# Reading the arginine face of a DUF3489 domain

An arginine stands near the middle of this site: long, positively charged, and flat enough along its side chain for a greasy or aromatic neighbour to lie against. It belongs to a DUF3489 domain-containing protein from Phyllobacteriaceae, and the binder facing it is a nanobody.

Target sequence: MGVPEELKAKRCELAGRARELAAALAELQAQIAAVDKVTSIYEPEWKPDEQPKKRRGRPPMAMSAKELDKLIGGTNKRQMTIEILRTARRPLSTAECAQEFATRHGLSGDDPRVALIGNRLSSILDALQKAGRVRHAGMLDGHSRQWEIAA

Starting nanobody: QVQLQESGGGLVQAGGSLRLSCAVSGSISGIYIMGWYRQAPGKQREFVASILDDGSTYYRDSVKGRFTISRDNAKNTVYLQMNSLKPEDTAVYYCNAAKKNEYRPYGTDHYWGQGTQVTVSS

The predicted pose of the binder on its target:
């Protein structure tokens, strides 16, 4: 196999890997949009004692409101929410706002506690919309309201 | 990996100033947020200030107007200028960097320094 053939073979391999990653990303993104494909992420993993679908809509461990306030307290949550939307330069769902909010407080954006942050941000976003600071920008996947800076 | 080295802590009188530095090295490509956190004895770590790669800054309410976070990209160093220090600012200060996880959508990796002690005497 000559050098040009080796390069063509490598390109084919890399292109295949890119397609595989894109498919995995699409599956993960669907799950973040609250679609019911969460289990597809874990199917490649070996888990013979997999728990029967964890009581849907109910997290196995919950953070109290007091613990959440200690984690994200002492900051101007309205201003940070506005800054997140301004920096995104595209509409975001409440969940997407919460993911970035978590990162800015030292958590991973996929931390299970992000849902609790989202509950807090839902009230903040509603208030910002009533104040004219943000506006509705449609629905993400028919389930999640999208938000954007009004002006 | 990303390594963070803080410096500039020490003992200072109330009303005084200190400047903390955080030198960043290693695989720094993809870092989009850097910041400072602090932890006093017996308390949870708390956010202090952050700076994004576009220069936007954000501060804890209790330090706003007294602390300034800044970045020198040529030196890969982040600074925290702390003015009008109060005894309640006494804590170990940690530098933090975050970047998007390559394999998990919305996942982020956080990297922490070992901390530098700031003590403000009354």
């Amino acid at each position: 196999m000559g050098v040009p053939e080796e390069l063509k073979a490598k390109r084919c391999e890399l292109a295949g890997r890119a397609r595989e990653l894109a498919a995995a990303l699409a599956e993960l993104q669907a799950q973040i949009a609250a679609v019911d494909k969460v289990t597809s992420i874990y199917e490649p993993e070996w888990k013979p004692d997999e728990q029967p679908k964890k009581r849907r809509g109910r997290p196995p461990m919950a953070m109290s409101a007091k613990e959440l306030d200690k984690l994200i307290g002492g900051t101007n949550k309205r201003q940070m929410t506005i800054e997140i939307l301004r920096t995104a330069r595209r509409p975001l769902s409440t969940a997407e706002c919460a993911q970035e909010f978590a990162t800015r407080h030292g958590l991973s954006g996929d931390d299970p506690r992000v849902a609790l942050i989202g509950n807090r941000l839902s009230s903040i976003l509603d208030a910002l919309q009533k104040a004219g600071r943000v506006r509705h920008a449609g629905m993400l996947d028919g389930h999640s309201r999208q938000w954007e800076i009004a002006a | 990996q990303v390594q963070l080295q803080e410096s500039g802590g020490g003992l200072v009188q109330a009303g005084g100033s200190l400047r903390l530095s955080c030198a960043v090295s290693g695989s720094i490509s993809g870092i989009y947020i850097m910041g400072w956190y602090r932890q006093a004895p017996g308390k949870q770590r708390e956010f202090v200030a952050s700076i994004l790669d576009d220069g936007s800054t954000y501060y804890r309410d209790s330090v706003k107007g007294r602390f300034t976070i800044s970045r020198d990209n040529a030196k890969n160093t982040v600074y925290l200028q702390m003015n009008s220090l109060k005894p309640e600012d006494t804590a170990v200060y940690y530098c933090n960097a975050a970047k998007k996880n390559e394999y998990r959508p919305y996942g982020t990796d956080h990297y922490w320094g070992q901390g530098t002690q700031v003590t403000v005497s009354s």

Every structure and every effect on binding given here is computed; none has been measured. Numbers simply count along each chain.

The arginine is the target's R104. The binder has an R104 too, in CDR3, modelled in a salt bridge with the target's D110. In the starting design, I33 and L52 lie on the target's R104, Y58 sits by T75 and M80, and CDR3 runs along T103 to D110. Each trial alters the parent, the best design so far.

## CDR2 beside R104 and M80

The first trial makes one swap, L52→T, in CDR2. L52 packs against the target's R104. How would you summarise the predicted consequence for binding?

Reduced binding, so the starting design remains the parent. T52 only grazes R104, and the modelled pose shifts. Threonine is smaller and more polar than leucine, which probably costs greasy contact.

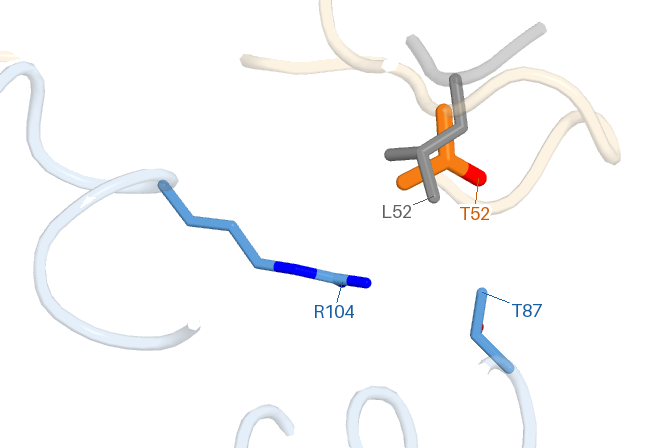
L52→T beside the target's T87 and R104, with the old side chain gray, the new one orange and the target blue. Each close-up shows one of several predicted models, with close polar atoms joined by dashes; some don't hold up in repeat predictions, and the text doesn't count them.

Now take L52→T + Y58→F. Y58 packs on T75 and M80, and its side chain hydrogen-bonds to the backbone of N76. What happens to binding?

It likely goes up, and this double variant becomes the parent. F58 lies against T75, N76, Q79, M80 and E83, while T52 still barely reaches T87 and R104. Since L52→T alone is predicted to hurt, Y58→F appears to supply the gain, perhaps because a ring without a hydroxyl suits the greasy surface of M80.

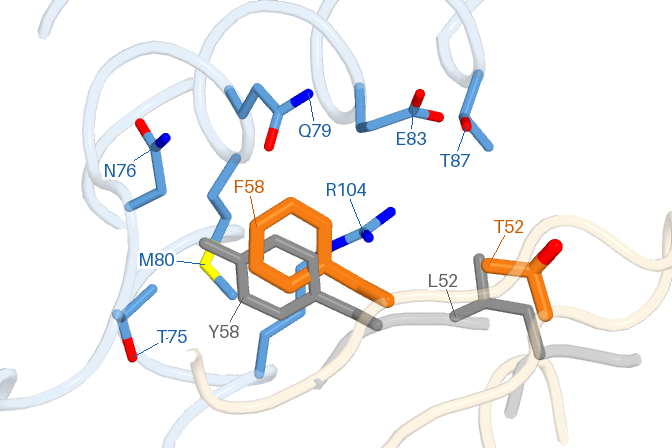
Y58→F and L52→T, with the target's T75, N76, Q79, M80, E83, T87 and R104.

## CDR1, CDR2 and the CDR3 tip

Y32→D + G107→L touches two loops. Y32, in CDR1, hydrogen-bonds to the target's E100; G107, in CDR3, brushes S108 and D110. How would you describe the impact on binding?

Strongly negative, most likely, and the parent stands. The model cannot place the variant reliably, so there are no new contacts to read. One inferred contributor is D32, whose negative charge would face that of E100; the share owed to L107 is unknown.

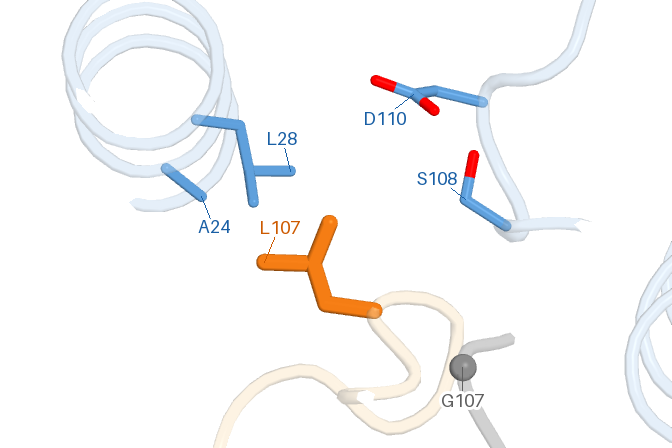
G107→L near the target's A24, L28, S108 and D110.

Back in CDR2, consider T52→W + F58→L. T52 grazes T87 and R104; F58 packs along T75, N76, Q79, M80 and E83. What is the predicted consequence?

Greatly reduced binding; the parent is kept. Again the placement is unreliable. Losing the aromatic ring at 58 may contribute, but the bulky W52 arrives at the same time and the two cannot be separated here.

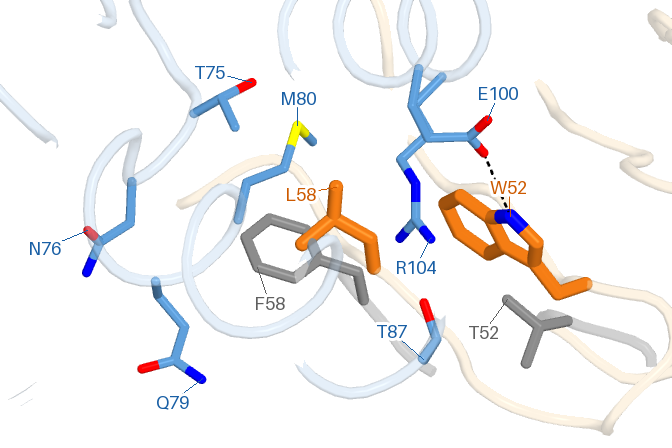
F58→L and T52→W, with the target's T75, N76, Q79, M80, T87, E100 and R104.

Next, G107→S + H110→Y in CDR3. G107 lightly touches S108 and D110, while H110 packs among T103, G106 and L107 and hydrogen-bonds to the backbone of L107. What happens to binding?

It likely goes down, and by a lot, so the parent is unchanged. No trustworthy pose emerges. Tyrosine is larger than histidine and may not fit among those residues, though S107 could share the blame.

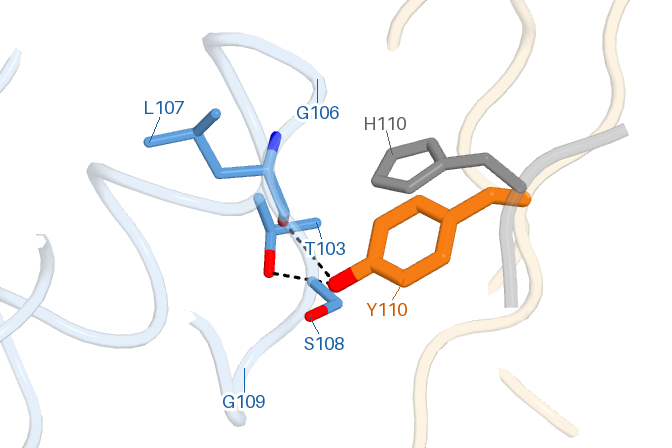
H110→Y near the target's T103, G106, L107, S108 and G109.

## Positions 33, 52 and 58

I33→F + F58→Y pairs CDR1 with CDR2. I33 packs on the target's R104, and F58 covers T75 to E83. How would you describe the effect?

Strongly negative, most likely; the parent holds. F33 still packs on R104, and Y58 gains a hydrogen bond to the backbone of N76 but leaves E83. The pose shifts: Y37 trades its hydrogen bond to the backbone of G106 for packing on R104, and Y106 leaves Q99 for R90 and E96. The binder's R104 also loses its salt bridge with D110, a plausible part of the cost.

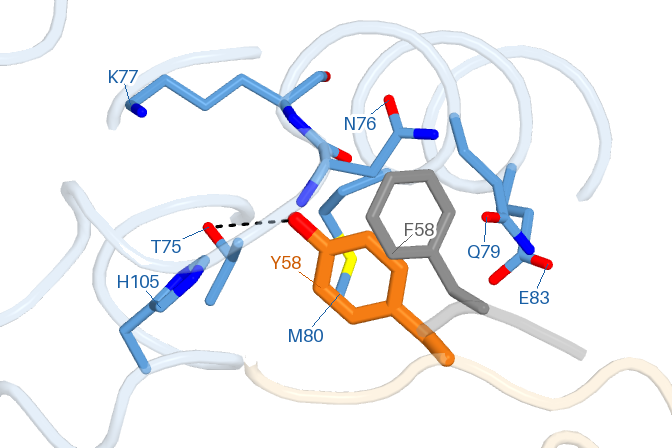
F58→Y with the target's T75, N76, K77, Q79, M80, E83 and H105.

T52→D + F58→Y keeps the tyrosine and adds an acid at 52, where T52 grazes T87 and R104. F58 again starts out packed from T75 to E83. What is the predicted consequence?

Greatly reduced binding, and the parent stays. An acid near the target's R104 looks attractive on charge alone, yet the model finds no dependable pose, and the contacts do not explain why.

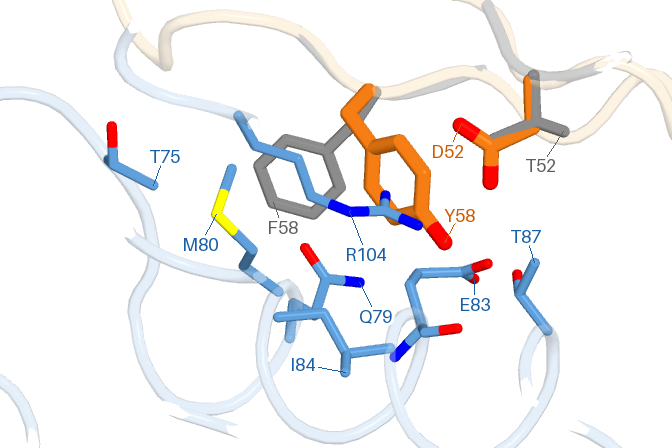
F58→Y and T52→D laid onto the earlier design's pose, with the target's T75, Q79, M80, E83, I84, T87 and R104.

## CDR3 at Q99 and D110, and the loop edges

Y106→Q is a lone swap in CDR3. Y106 packs on the target's Q99 and shares a backbone-to-backbone hydrogen bond with D110. What happens to binding?

It likely goes up, and Q106 joins the parent. Both contacts persist, so they do not explain the gain. It may be that a smaller, polar side chain simply suits this polar patch better.

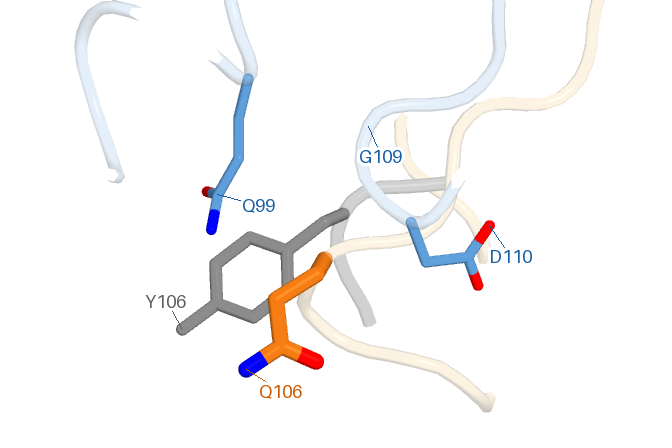
Y106→Q beside the target's Q99, G109 and D110.

S56→G + N101→S works at the margins. S56, in CDR2, lightly touches E83 and T87; N101, in CDR3, has no steady contact with the target. How would you describe the impact?

Positive, most likely, and both swaps are carried forward. G56 now grazes E83 and R86, and S101 still makes no steady contact. The contacts leave the improvement unexplained, and neither swap can be given the credit.

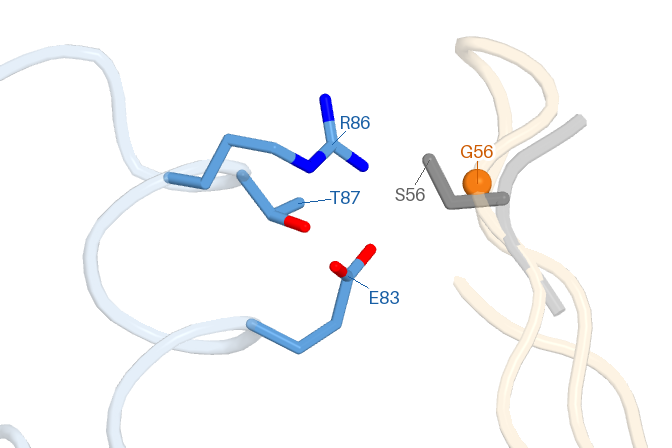
S56→G near the target's E83, R86 and T87.

I33→R + Q106→Y changes CDR1 and restores the starting residue in CDR3. I33 packs on the target's R104; Q106 keeps its backbone hydrogen bond with D110. What is the predicted consequence?

Greatly reduced binding; the parent remains. The pose cannot be trusted. R33 would bring a positive charge towards the positive R104, a likely penalty, while Y106 undoes a swap that is predicted to help by itself.

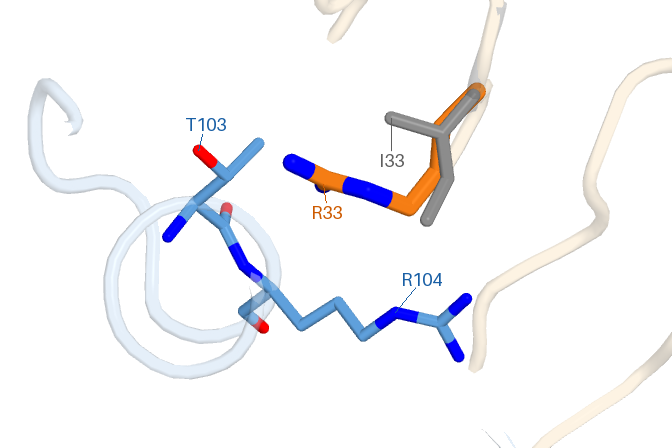
I33→R laid onto the earlier design's pose, near the target's T103 and R104.

## CDR2 from T75 to R89

D54→Y + F58→S alters both ends of this patch. D54 forms a salt bridge with the target's R89, and F58 packs on T75, Q79, M80 and E83. What happens to binding?

It likely goes down, leaving the parent in place. Y54 hydrogen-bonds to R89 and packs on it, but S58 scarcely touches M80 and E83. Serine is small and polar, so lost packing is a reasonable inference, with the loss of the charge at 54 a second possibility.

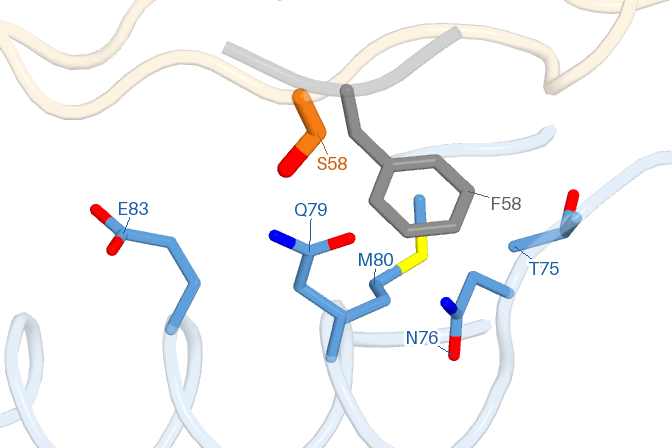
F58→S with the target's T75, N76, Q79, M80 and E83.

F58→L puts the ring to the test alone. The phenylalanine packs on T75, Q79, M80 and E83. How would you describe the impact of a leucine?

Strongly negative, most likely; the parent keeps F58. L58 still packs on Q79, M80 and E83, losing only T75. Greasiness alone therefore seems insufficient, and the aromatic ring probably matters, though so small a change in contacts does not account for so large a drop.

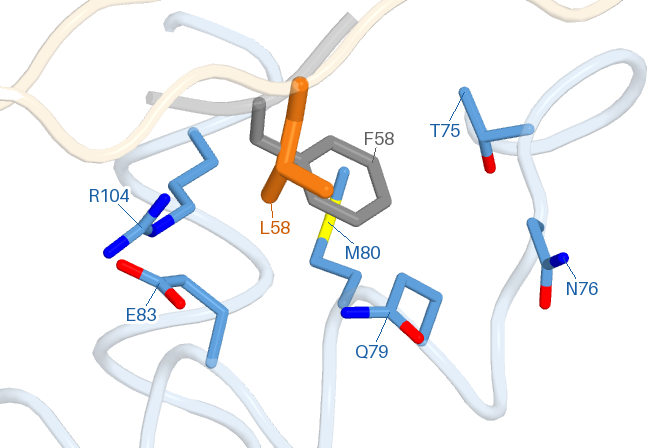
F58→L with the target's T75, N76, Q79, M80, E83 and R104.

## CDR1 and CDR3 around T103

I33→F + T108→G joins two loops. I33 packs on the target's R104. T108 hydrogen-bonds to T103 and to the backbone of G109, packs on T103 and S108, and makes a backbone hydrogen bond to S108. What is the predicted consequence?

Enhanced binding, and the pair enters the parent. F33 stays on R104, now joined by Y37, and G108 keeps one backbone hydrogen bond, to T103. The binder's R104 packs on G109 and Q106 on L92. In exchange, Y37 loses its hydrogen bond to the backbone of G106, F47 its packing on M80, and K100 its salt bridge with E100. An aromatic ring is a good partner for arginine, which may favour F33, but the two swaps are not separated.

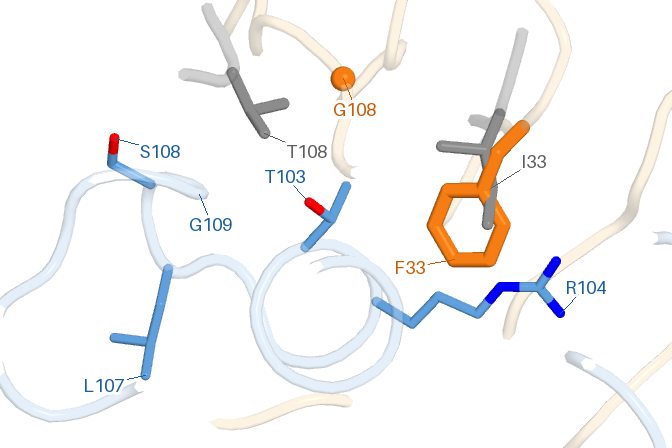
T108→G and I33→F near the target's T103, R104, L107, S108 and G109.

G108→N then tests that glycine, whose backbone hydrogen-bonds to T103. What happens to binding?

It likely goes down, and G108 stays in the parent. N108 hydrogen-bonds to T103 and packs on it, yet Q106 leaves L92, and the binder's R104 loses both G109 and its salt bridge with D110. That lost charge pairing probably outweighs the local gain.

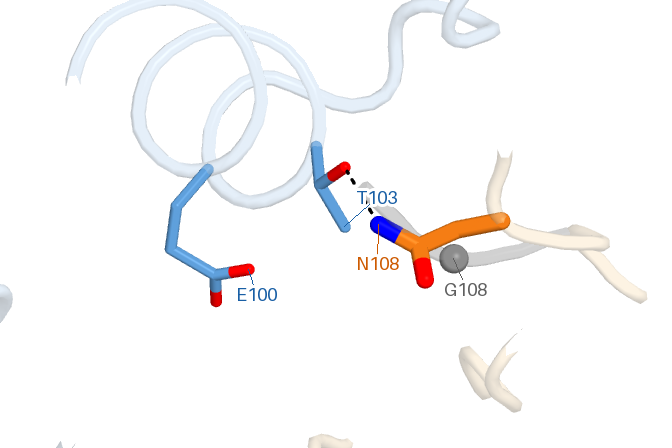
G108→N near the target's E100 and T103, with the old binder laid onto the new pose.

## CDR2 at R86, R104 and N76

T52→L + F58→Y restores the starting pair at these positions. T52 grazes R86, T87 and R104; F58 packs from T75 to E83. How would you describe the impact?

Negative, most likely, so the parent is retained. L52 packs on R104, and Y58 hydrogen-bonds to the backbone of N76 but leaves E83. Y37 regains its hydrogen bond to the backbone of G106 and gives up R104. The added hydroxyl at 58 may cost more than its hydrogen bond returns.

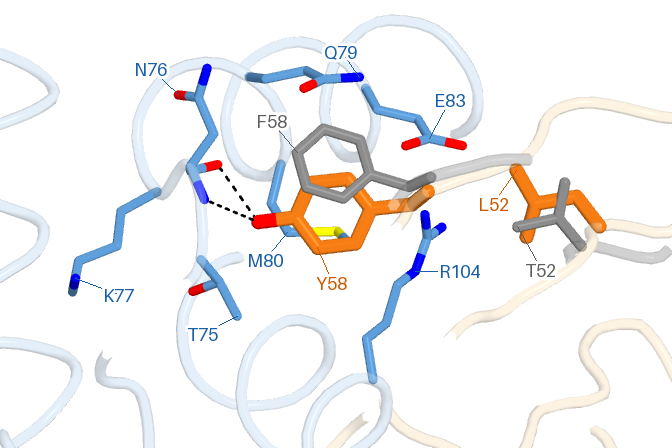
F58→Y and T52→L, with the target's T75, N76, K77, Q79, M80, E83 and R104.

D54→R + F58→Q changes charge and greasiness together. D54 forms a salt bridge with the target's R86, and F58 packs from T75 to E83. What is the predicted consequence?

Greatly reduced binding; the parent stands. R54 barely meets R86, and Q58 hydrogen-bonds to the backbone of Q79 while packing only on Q79 and M80. Two positive charges at 54 and R86 should repel, though the loss of the ring may count as well.

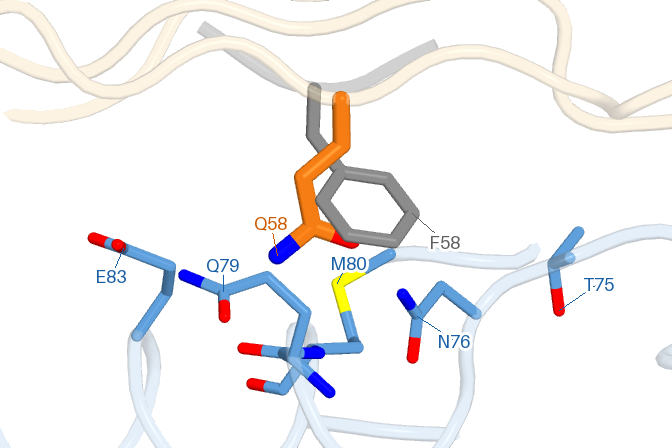
F58→Q with the target's T75, N76, Q79, M80 and E83.

The best design overall is the parent left standing. It carries I33→F, L52→T, S56→G, Y58→F, N101→S, Y106→Q and T108→G, and is predicted to bind far better than the start.

Final nanobody: QVQLQESGGGLVQAGGSLRLSCAVSGSISGIYFMGWYRQAPGKQREFVASITDDGGTFYRDSVKGRFTISRDNAKNTVYLQMNSLKPEDTAVYYCNAAKKSEYRPQGGDHYWGQGTQVTVSS

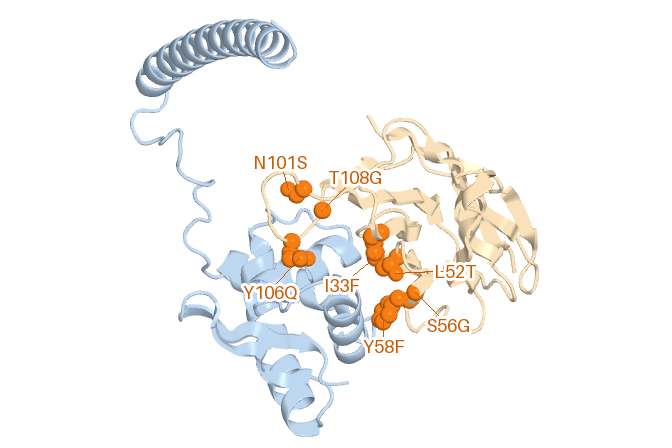
The whole final complex, target pale blue and binder pale orange, with the side chains that differ from the start as orange spheres.

## What this target wants from a binder

The predictions most clearly favor phenylalanine at 58, against T75, N76, Q79, M80 and E83. Leucine fails there alone; tyrosine, serine and glutamine fail only in company, but always on the losing side. Threonine at 52 is predicted to work beside F58, not beside Y58.

Over the target's R104, position 33 wants a greasy or aromatic side chain. Phenylalanine is in the best design, though its own share is unproven, and a positive charge looks unwise. An acid at 54 suits R86 and R89, and tyrosine at 32 suits E100, where another acid is a likely mistake.

In CDR3, glutamine is favored at 106 and glycine over asparagine at 108. G107 and H110 are best left alone, on weaker evidence because their swaps came in pairs. Above all, protect the salt bridge between the binder's R104 and the target's D110: a new local contact that disturbs it may be a poor bargain.